# A nanobody against an HDOD domain-containing protein

How can one binder cover an aromatic ring, supply partners for polar side chains and accommodate both arginines and an acidic loop? That is the chemical problem at this site on an HDOD domain-containing protein from Planctomycetota.

Target sequence: MAVSSIFRQPRKPKILRSELNQFIIMLRASDVSLIQFGQAIAKHPVVLKQILRTANSSLTGSAVEITEASHAVLFLGTNRVIFLLNTLPPEIIEEDLLSDGDSVVKKT

Starting nanobody: QVQLVESGGGLVQAGGSLRLSCAASGSIVSFFVMGWYRQAPGKQRELVAAIDEEGFTRYADSVKGRFTLSRDNAKNTVYLQMNSLKPEDTAVYYCNVRYLDSYWGQGTQVTVSS

In silico complex, binder last:
């Protein structure tokens, strides 16, 4: 009956498509709280790592390392973070009830 | 609704070039990402290149320096210039457009022979 305790752990090594979309919506809001964004994205350490890596790769000279998502968003701007979220490796994204192919596209 | 029209795939010898294009129409009207992914048999789909409305680009390490992505905002069209093609670039290439949801083309085959 029960699977191993590993399979029941609340860890989220992948991010759900719906969760990712909620982060994008949050970042687009005119009243976005970067602190609330940072606290929420910290629950997804693989995504957080990508955000921090991107921010730090853009630093020059003796700039202080960016260690928090809210600072990374302030430095990069919300549009750059949205771009990163839209280009994450597919293997870390778990599709909810919909596949990537739900949209209909016709070749001419 | 979103319609994607892909073109430019085919068979080419190693060292050759191809140019893919993808025109998006419909309700893709705001800041969003356009780009290309590829999938070889038995492998996961991987990002090749993406570009946002401001022209900021991201490339897979395996294609940097060989592939160039550009975007024509007036035509809502993205182009992938693929130079110095290698057999390892053989895959189905998929156009992708994102704003909240992802929209995918049906894919175009690129085959690079040695």
């Amino acid at each position: 009956m029960a699977v191993s305790s590993i399979f029941r752990q609340p860890r989220k090594p992948k991010i759900l498509r719906s969760e990712l979309n909620q982060f994008i919506i949050m970042l687009r809001a005119s009243d976005v709280s970067l602190i609330q964004f940072g606290q929420a994205i910290a629950k997804h350490p693989v995504v957080l790592k990508q955000i921090l890596r991107t921010a730090n790769s853009s630093l020059t000279g003796s700039a202080v390392e960016i260690t928090e998502a809210s600072h990374a968003v302030l430095f990069l701007g919300t549009n750059r973070v949205i771009f990163l979220l839209n280009t994450l490796p597919p293997e870390i994204i778990e599709e909810d009830l919909l596949s990537d192919g739900d949209s209909v596209v016709k070749k001419t | 609704q979103v319609q994607l029209v892909e073109s430019g795939g085919g068979l080419v010898q190693a060292g050759g070039s191809l140019r893919l294009s993808c025109a998006a129409s419909g309700s893709i009207v705001s800041f969003f990402v356009m780009g290309w992914y590829r999938q070889a048999p038995g492998k996961q789909r991987e990002l090749v290149a993406a570009i946002d409305e401001e022209g900021f680009t991201r490339y897979a390490d395996s294609v940097k320096g060989r592939f160039t992505l550009s975007r024509d905002n007036a035509k809502n069209t993205v182009y992938l210039q693929m130079n110095s093609l290698k057999p390892e670039d053989t895959a189905v290439y998929y156009c992708n457009v994102r704003y909240l949801d992802s929209y995918w083309g049906q894919g175009t085959q690129v085959t690079v022979s040695s």

Every structure and binding effect here is a prediction from computer-built interfaces, not a measurement. Numbering is sequential along each chain, not by an antibody scheme. Residues belong to the binder unless marked as the target's. Each round modifies the current lead, the best design so far.

## CDR3 and the Phe83 patch

Round 1. Tyr103, in CDR3, has no steady target contact. What does p.Tyr103Asp do?

Result: Predicted affinity is lower, and the starting design stays. No reliable pose emerges. An added negative charge may suit the target's nearby acidic loop poorly.

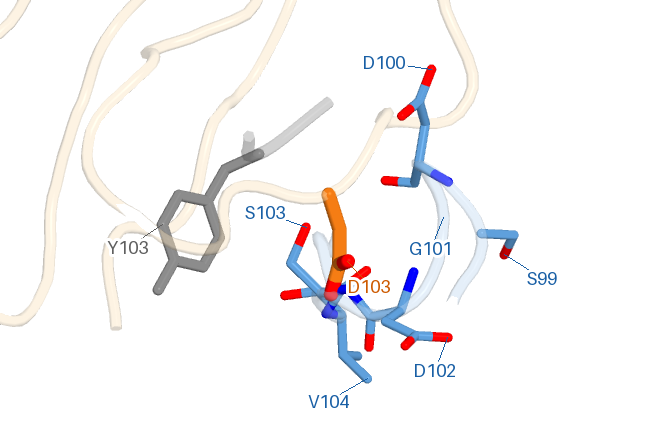
The p.Tyr103Asp variant laid onto the earlier pose by target residues Ser99 to Val104, with the old side chain gray, the new one orange and the target blue. Dashes in these pictures mark polar contacts in a single prediction; a bond that most other predictions lack is treated as absent in the text.

Round 2. In CDR3, Arg98 lies against target Asn86 and hydrogen-bonds to its backbone, close to the like-charged target Arg17. Asp101 grazes target Asn21. What follows from p.Arg98Leu with p.Asp101Gln?

Result: The modelled interface deteriorates, so neither is kept. The pose is uncertain. Leucine cannot make arginine's side-chain hydrogen bonds, but either replacement could be responsible.

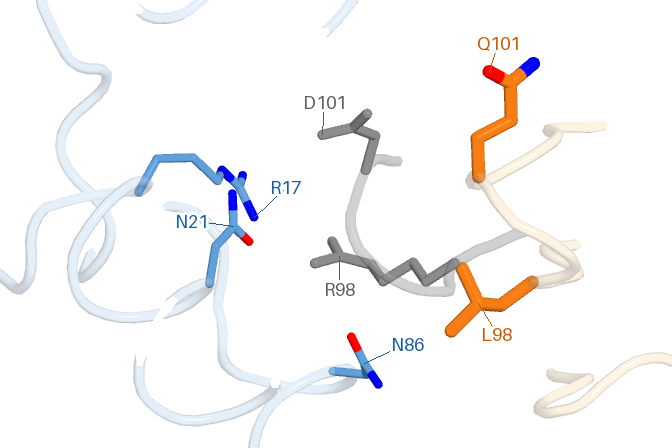
Replacements p.Arg98Leu and p.Asp101Gln with target Arg17, Asn21 and Asn86.

Round 3. Val33, in CDR1, nestles against target Phe83 and Asn86. How does p.Val33Ile fare?

Result: Predicted affinity falls, and valine stays. The variant cannot be placed confidently, though the extra carbon may crowd a snug fit.

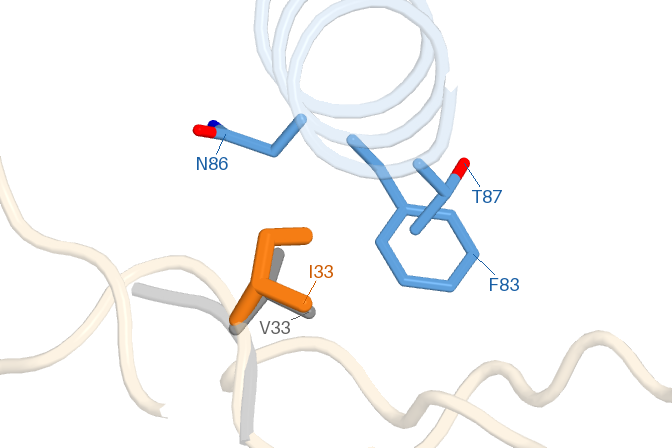
The p.Val33Ile variant laid onto the earlier pose, with target Phe83, Asn86 and Thr87.

Round 4. Arg58, in CDR2, rests on target Phe83 and hydrogen-bonds to target Thr87, while Arg98 meets target Asn86. What about p.Arg58Tyr with p.Arg98Glu?

Result: The pair is dropped, as predicted affinity is lower. No dependable pose is found. Losing arginine hydrogen bonds is a plausible cause, at either position or both.

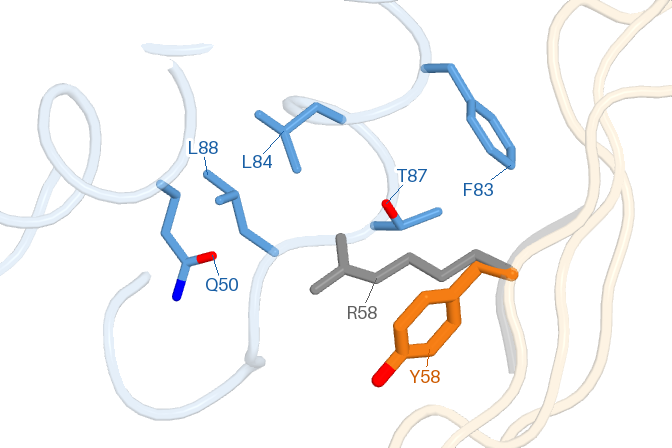
Replacement p.Arg58Tyr on the earlier pose, with target Phe83, Leu84, Thr87 and Leu88.

## The helical face and the acidic loop

Round 5. Phe56, in CDR2, lies against target Arg80 and Phe83, and Asp101 skims target Asn21. What do p.Phe56Asp and p.Asp101Asn do together?

Result: The modelled interface improves, and both enter the current lead. The binder shifts, leaving Asp56 just brushing target Phe83. Asn101 meets target Leu97 and hydrogen-bonds to the backbone of target Leu98. Trp104 gains target Pro90, while Leu100 leaves target Ile25. This round alone cannot divide the credit.

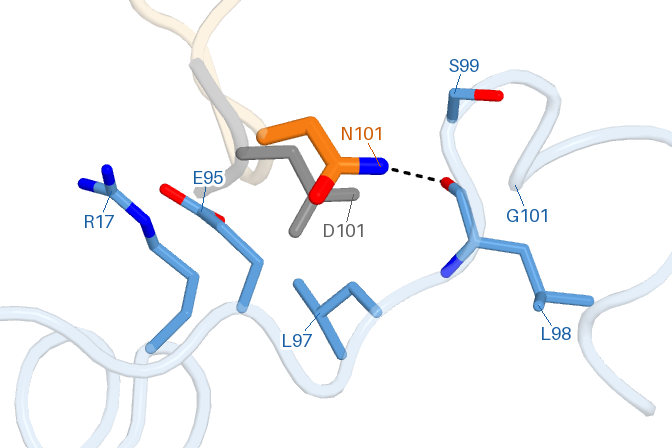
Replacement p.Asp101Asn, with the old binder laid onto the new pose, beside target Arg17, Glu95, Leu97 and Leu98.

Round 6. Asn101 now engages target Leu97 and Leu98. What happens with p.Asn101Asp alone?

Result: Predicted affinity is much lower, so asparagine remains. The pose is unresolved. The likely reason is that an amide can donate a hydrogen bond to a backbone carbonyl, whereas a carboxylate cannot.

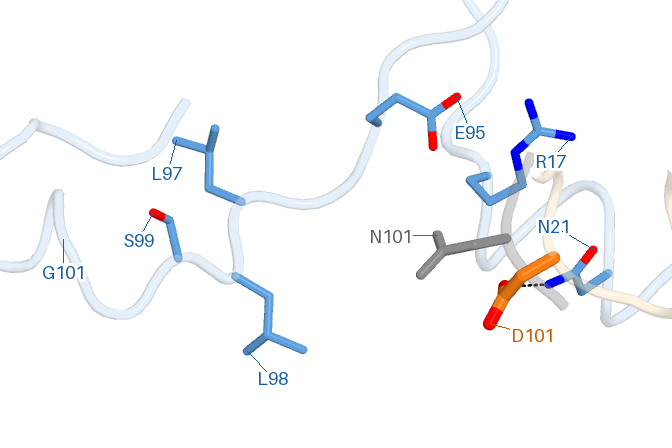
Replacement p.Asn101Asp with target Arg17, Glu95, Leu97 and Leu98.

## The rim of CDR1 and CDR2

Round 7. Val29, in CDR1, makes no lasting target contact. Does p.Val29Arg matter?

Result: Predicted affinity is higher, and Arg29 joins the current lead. It makes no lasting contact either, so direct interactions do not explain the gain. Longer-range attraction to the target's acidic loop is one possibility.

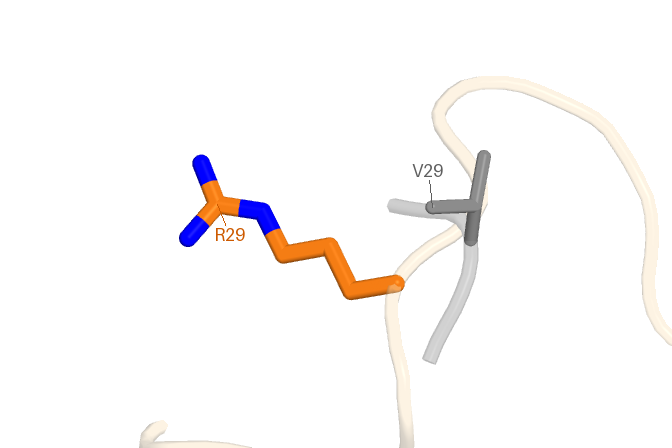
Replacement p.Val29Arg, with no target residue near enough to draw.

Round 8. In the current lead, Asp56 sits against target Phe83, which Thr57 only grazes. What comes of p.Asp56Asn with p.Thr57Arg?

Result: The modelled interface deteriorates sharply, and both are discarded. The pose moves, although each position keeps its contact. Together they make CDR2 more positive, which may be unfavorable near target Arg80.

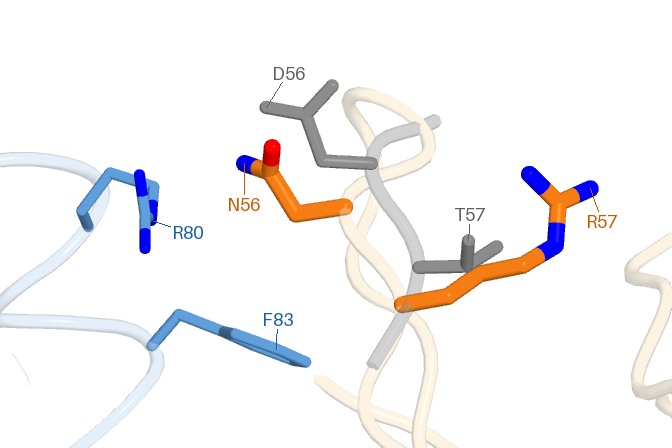
Replacements p.Asp56Asn and p.Thr57Arg with target Arg80 and Phe83.

Round 9. Phe32, in CDR1, leans on target Arg28. Arg98 now lies against target Arg17 and hydrogen-bonds to target Asn21 and Asn86. How do p.Phe32His and p.Arg98Leu fare?

Result: Predicted affinity drops steeply, leaving the current lead unchanged. No trustworthy pose appears. Arg98's hydrogen bonds are again a suspect, but the smaller, more polar ring at 32 could also contribute.

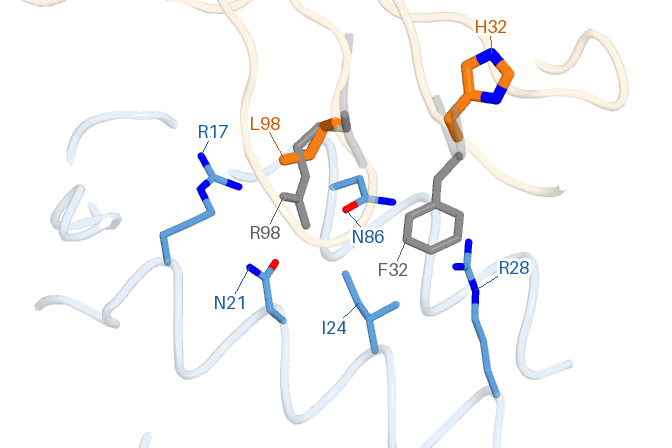
Replacements p.Phe32His and p.Arg98Leu with target Arg17, Asn21, Arg28 and Asn86.

Round 10. Asp56 touches target Phe83. What does p.Asp56Phe, a return to the starting residue, do?

Result: The modelled interface deteriorates greatly, so aspartate stays. The ring regains target Arg80 alongside Phe83, but the pose shifts and Glu53 loses its salt bridge to target Arg28. With round 6, this suggests that both round 5 replacements contribute.

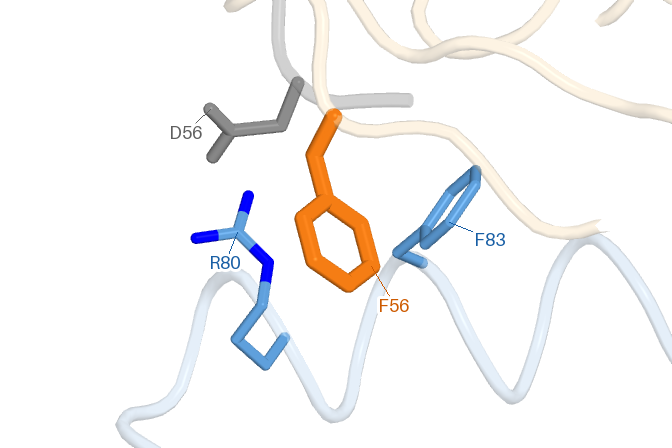
Replacement p.Asp56Phe with target Arg80 and Phe83.

Round 11. Glu54, in CDR2, hydrogen-bonds to target Asn79. What is the effect of p.Glu54Gln?

Result: Predicted affinity rises, and Gln54 is carried forward. It only brushes target Asn79, so the contacts offer no explanation. A neutral amide might ease repulsion among the neighboring Asp52, Glu53 and Asp56.

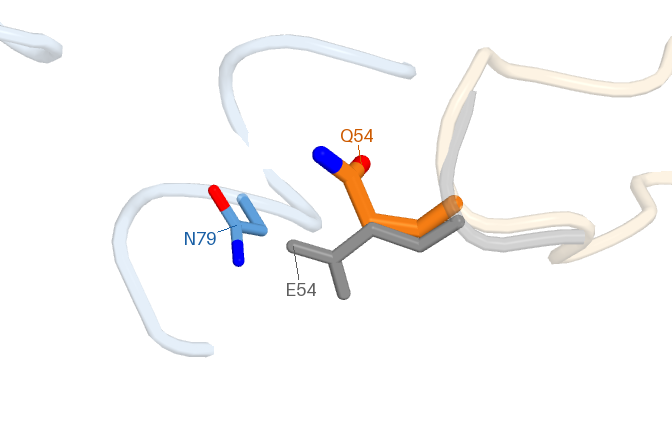
Replacement p.Glu54Gln with target Asn79.

## Around the target's arginines

Round 12. Gln54 skims target Asn79, and Ser102, in CDR3, skims target Arg17 and Glu95. What follows from p.Gln54Thr with p.Ser102Glu?

Result: Neither is kept, because predicted affinity is far lower. Thr54 has no steady contact. Glu102 forms a salt bridge with target Arg17 but sits close to target Glu95. The binder shifts, and Leu100 regains target Ile25, but Gln1 and Ile28 leave the acidic loop and Arg98 loses its bond to target Asn86. These losses may outweigh the salt bridge, though neither replacement is isolated.

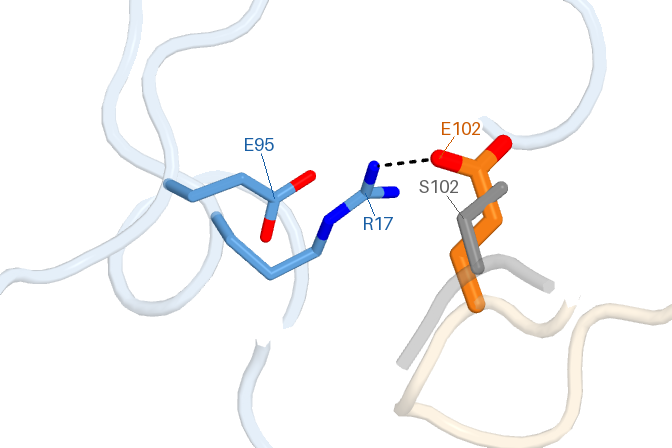
Replacement p.Ser102Glu with target Arg17 and Glu95.

Round 13. Asp56 rests on target Phe83. How does p.Asp56Thr compare?

Result: Predicted affinity is lower, and Asp56 remains. Threonine keeps the same contact, so the missing negative charge may be what matters.

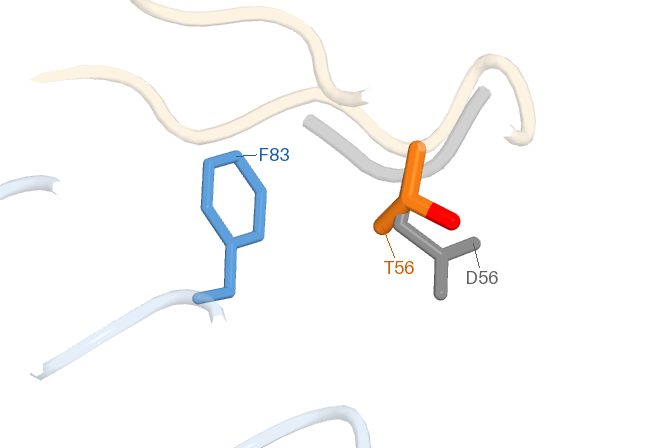
Replacement p.Asp56Thr with target Phe83.

Round 14. Arg98 links target Asn21 and Asn86 while lying beside target Arg17. What does p.Arg98His do?

Result: The modelled interface deteriorates severely, and arginine stays. The pose is uncertain, but this replacement isolates position 98. Histidine probably lacks the reach to serve both asparagines, and easing the charge repulsion does not appear to compensate.

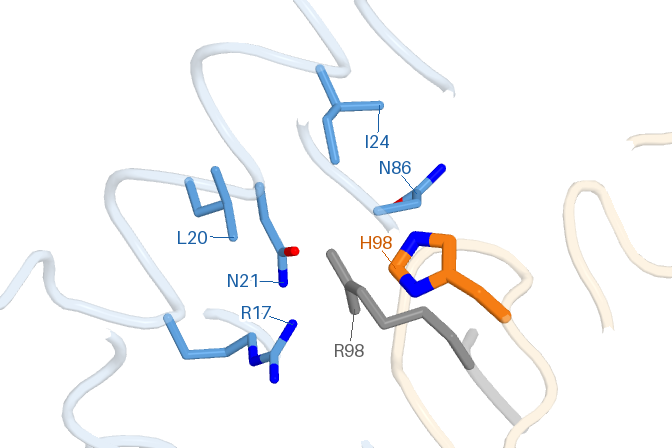
Replacement p.Arg98His with target Arg17, Asn21 and Asn86.

## Loop contacts and nearby charge

Round 15. Asn101 engages target Leu97 and Leu98, and its backbone hydrogen-bonds to target Asp102. How does p.Asn101Asp fare in this updated lead?

Result: Predicted affinity is again much lower, and Asn101 is retained. In a shifted pose, aspartate merely grazes target Arg17, Asn21 and Ser99. Leu100 settles against target Asn21, but Gln1 and Ile28 lose the loop and Arg98 no longer lies against target Arg17. This supports the idea that the amide anchors the target's loop.

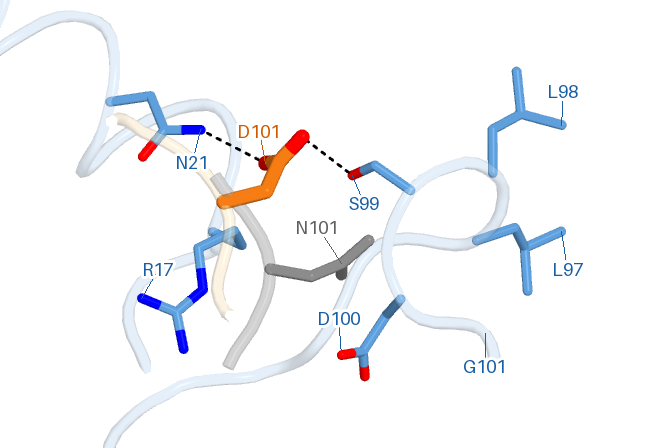
Replacement p.Asn101Asp with target Arg17, Asn21, Leu97, Leu98 and Ser99.

Round 16. Arg29 lightly touches target Lys107. What happens with p.Arg29Asp?

Result: The modelled interface deteriorates markedly, so Arg29 stays. Asp29 makes no steady contact. The pose shifts, bringing Leu100 against target Asn21, Ile24 and Ile25, while Gln1, Ile28 and Asn101 lose loop contacts. Repulsion from that acidic loop would fit both this result and round 7.

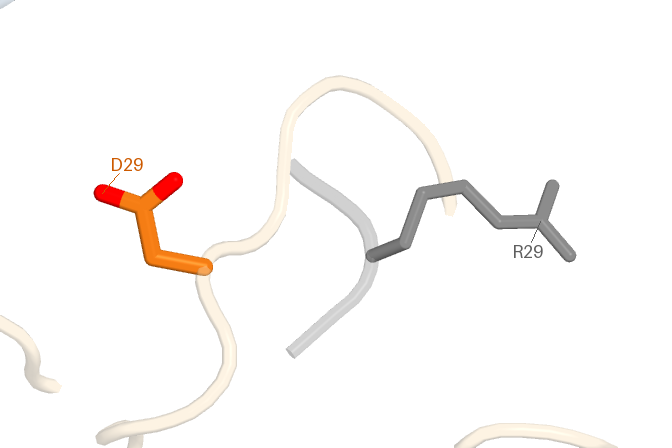
Replacement p.Arg29Asp, with the old binder laid onto the new pose and no target residue near enough to draw.

Round 17. Asp56 lies against target Phe83. What about p.Asp56Val?

Result: Predicted affinity falls a long way, and the current lead stands. Valine still meets target Phe83, but Ile28 and Tyr103 lose interactions with target Asp102. Every uncharged residue tried at 56 fares worse, suggesting attraction between aspartate and target Arg80, although no salt bridge is seen.

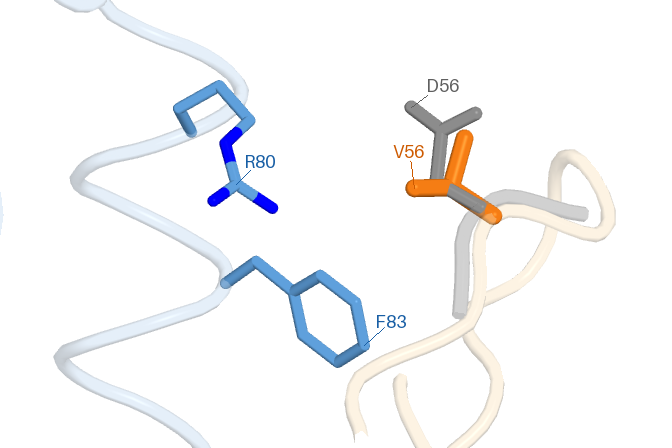
Replacement p.Asp56Val with target Arg80 and Phe83.

## What this target asks of a binder

The best design comes from round 11 and carries p.Val29Arg, p.Glu54Gln, p.Phe56Asp and p.Asp101Asn. Its predicted affinity is far higher than the starting design's, and its interface is modelled with moderate confidence.

Final nanobody: QVQLVESGGGLVQAGGSLRLSCAASGSIRSFFVMGWYRQAPGKQRELVAAIDEQGDTRYADSVKGRFTLSRDNAKNTVYLQMNSLKPEDTAVYYCNVRYLNSYWGQGTQVTVSS

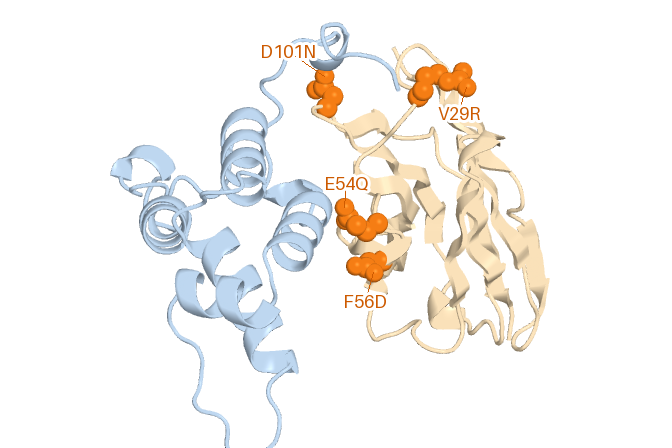
The whole final complex, with the target pale blue, the binder pale orange and the side chains that differ from the start as orange spheres.

On the helical face, the predictions favor covering target Phe83 with compact Val33, Ala50, Asp52, Asp56 and Arg58, the last also hydrogen-bonding to target Thr87. Position 98 does best with a long hydrogen-bond donor, arginine, reaching target Asn21 and Asn86. Glu53 pairs with target Arg28, and framework Tyr37 and Trp104 cover target Pro90.

At the acidic loop, they favor a neutral amide at 101 and Tyr103 against target Asp102. Around the rim, they favor arginine at 29, glutamine at 54 and aspartate at 56.

The predictions argue against acids at 29, 101 and 103, extra bulk at 33, a shorter side chain at 98 and uncharged residues at 56. They also caution against pursuing a new salt bridge or hydrophobic contact at the expense of the hold on the target's loop.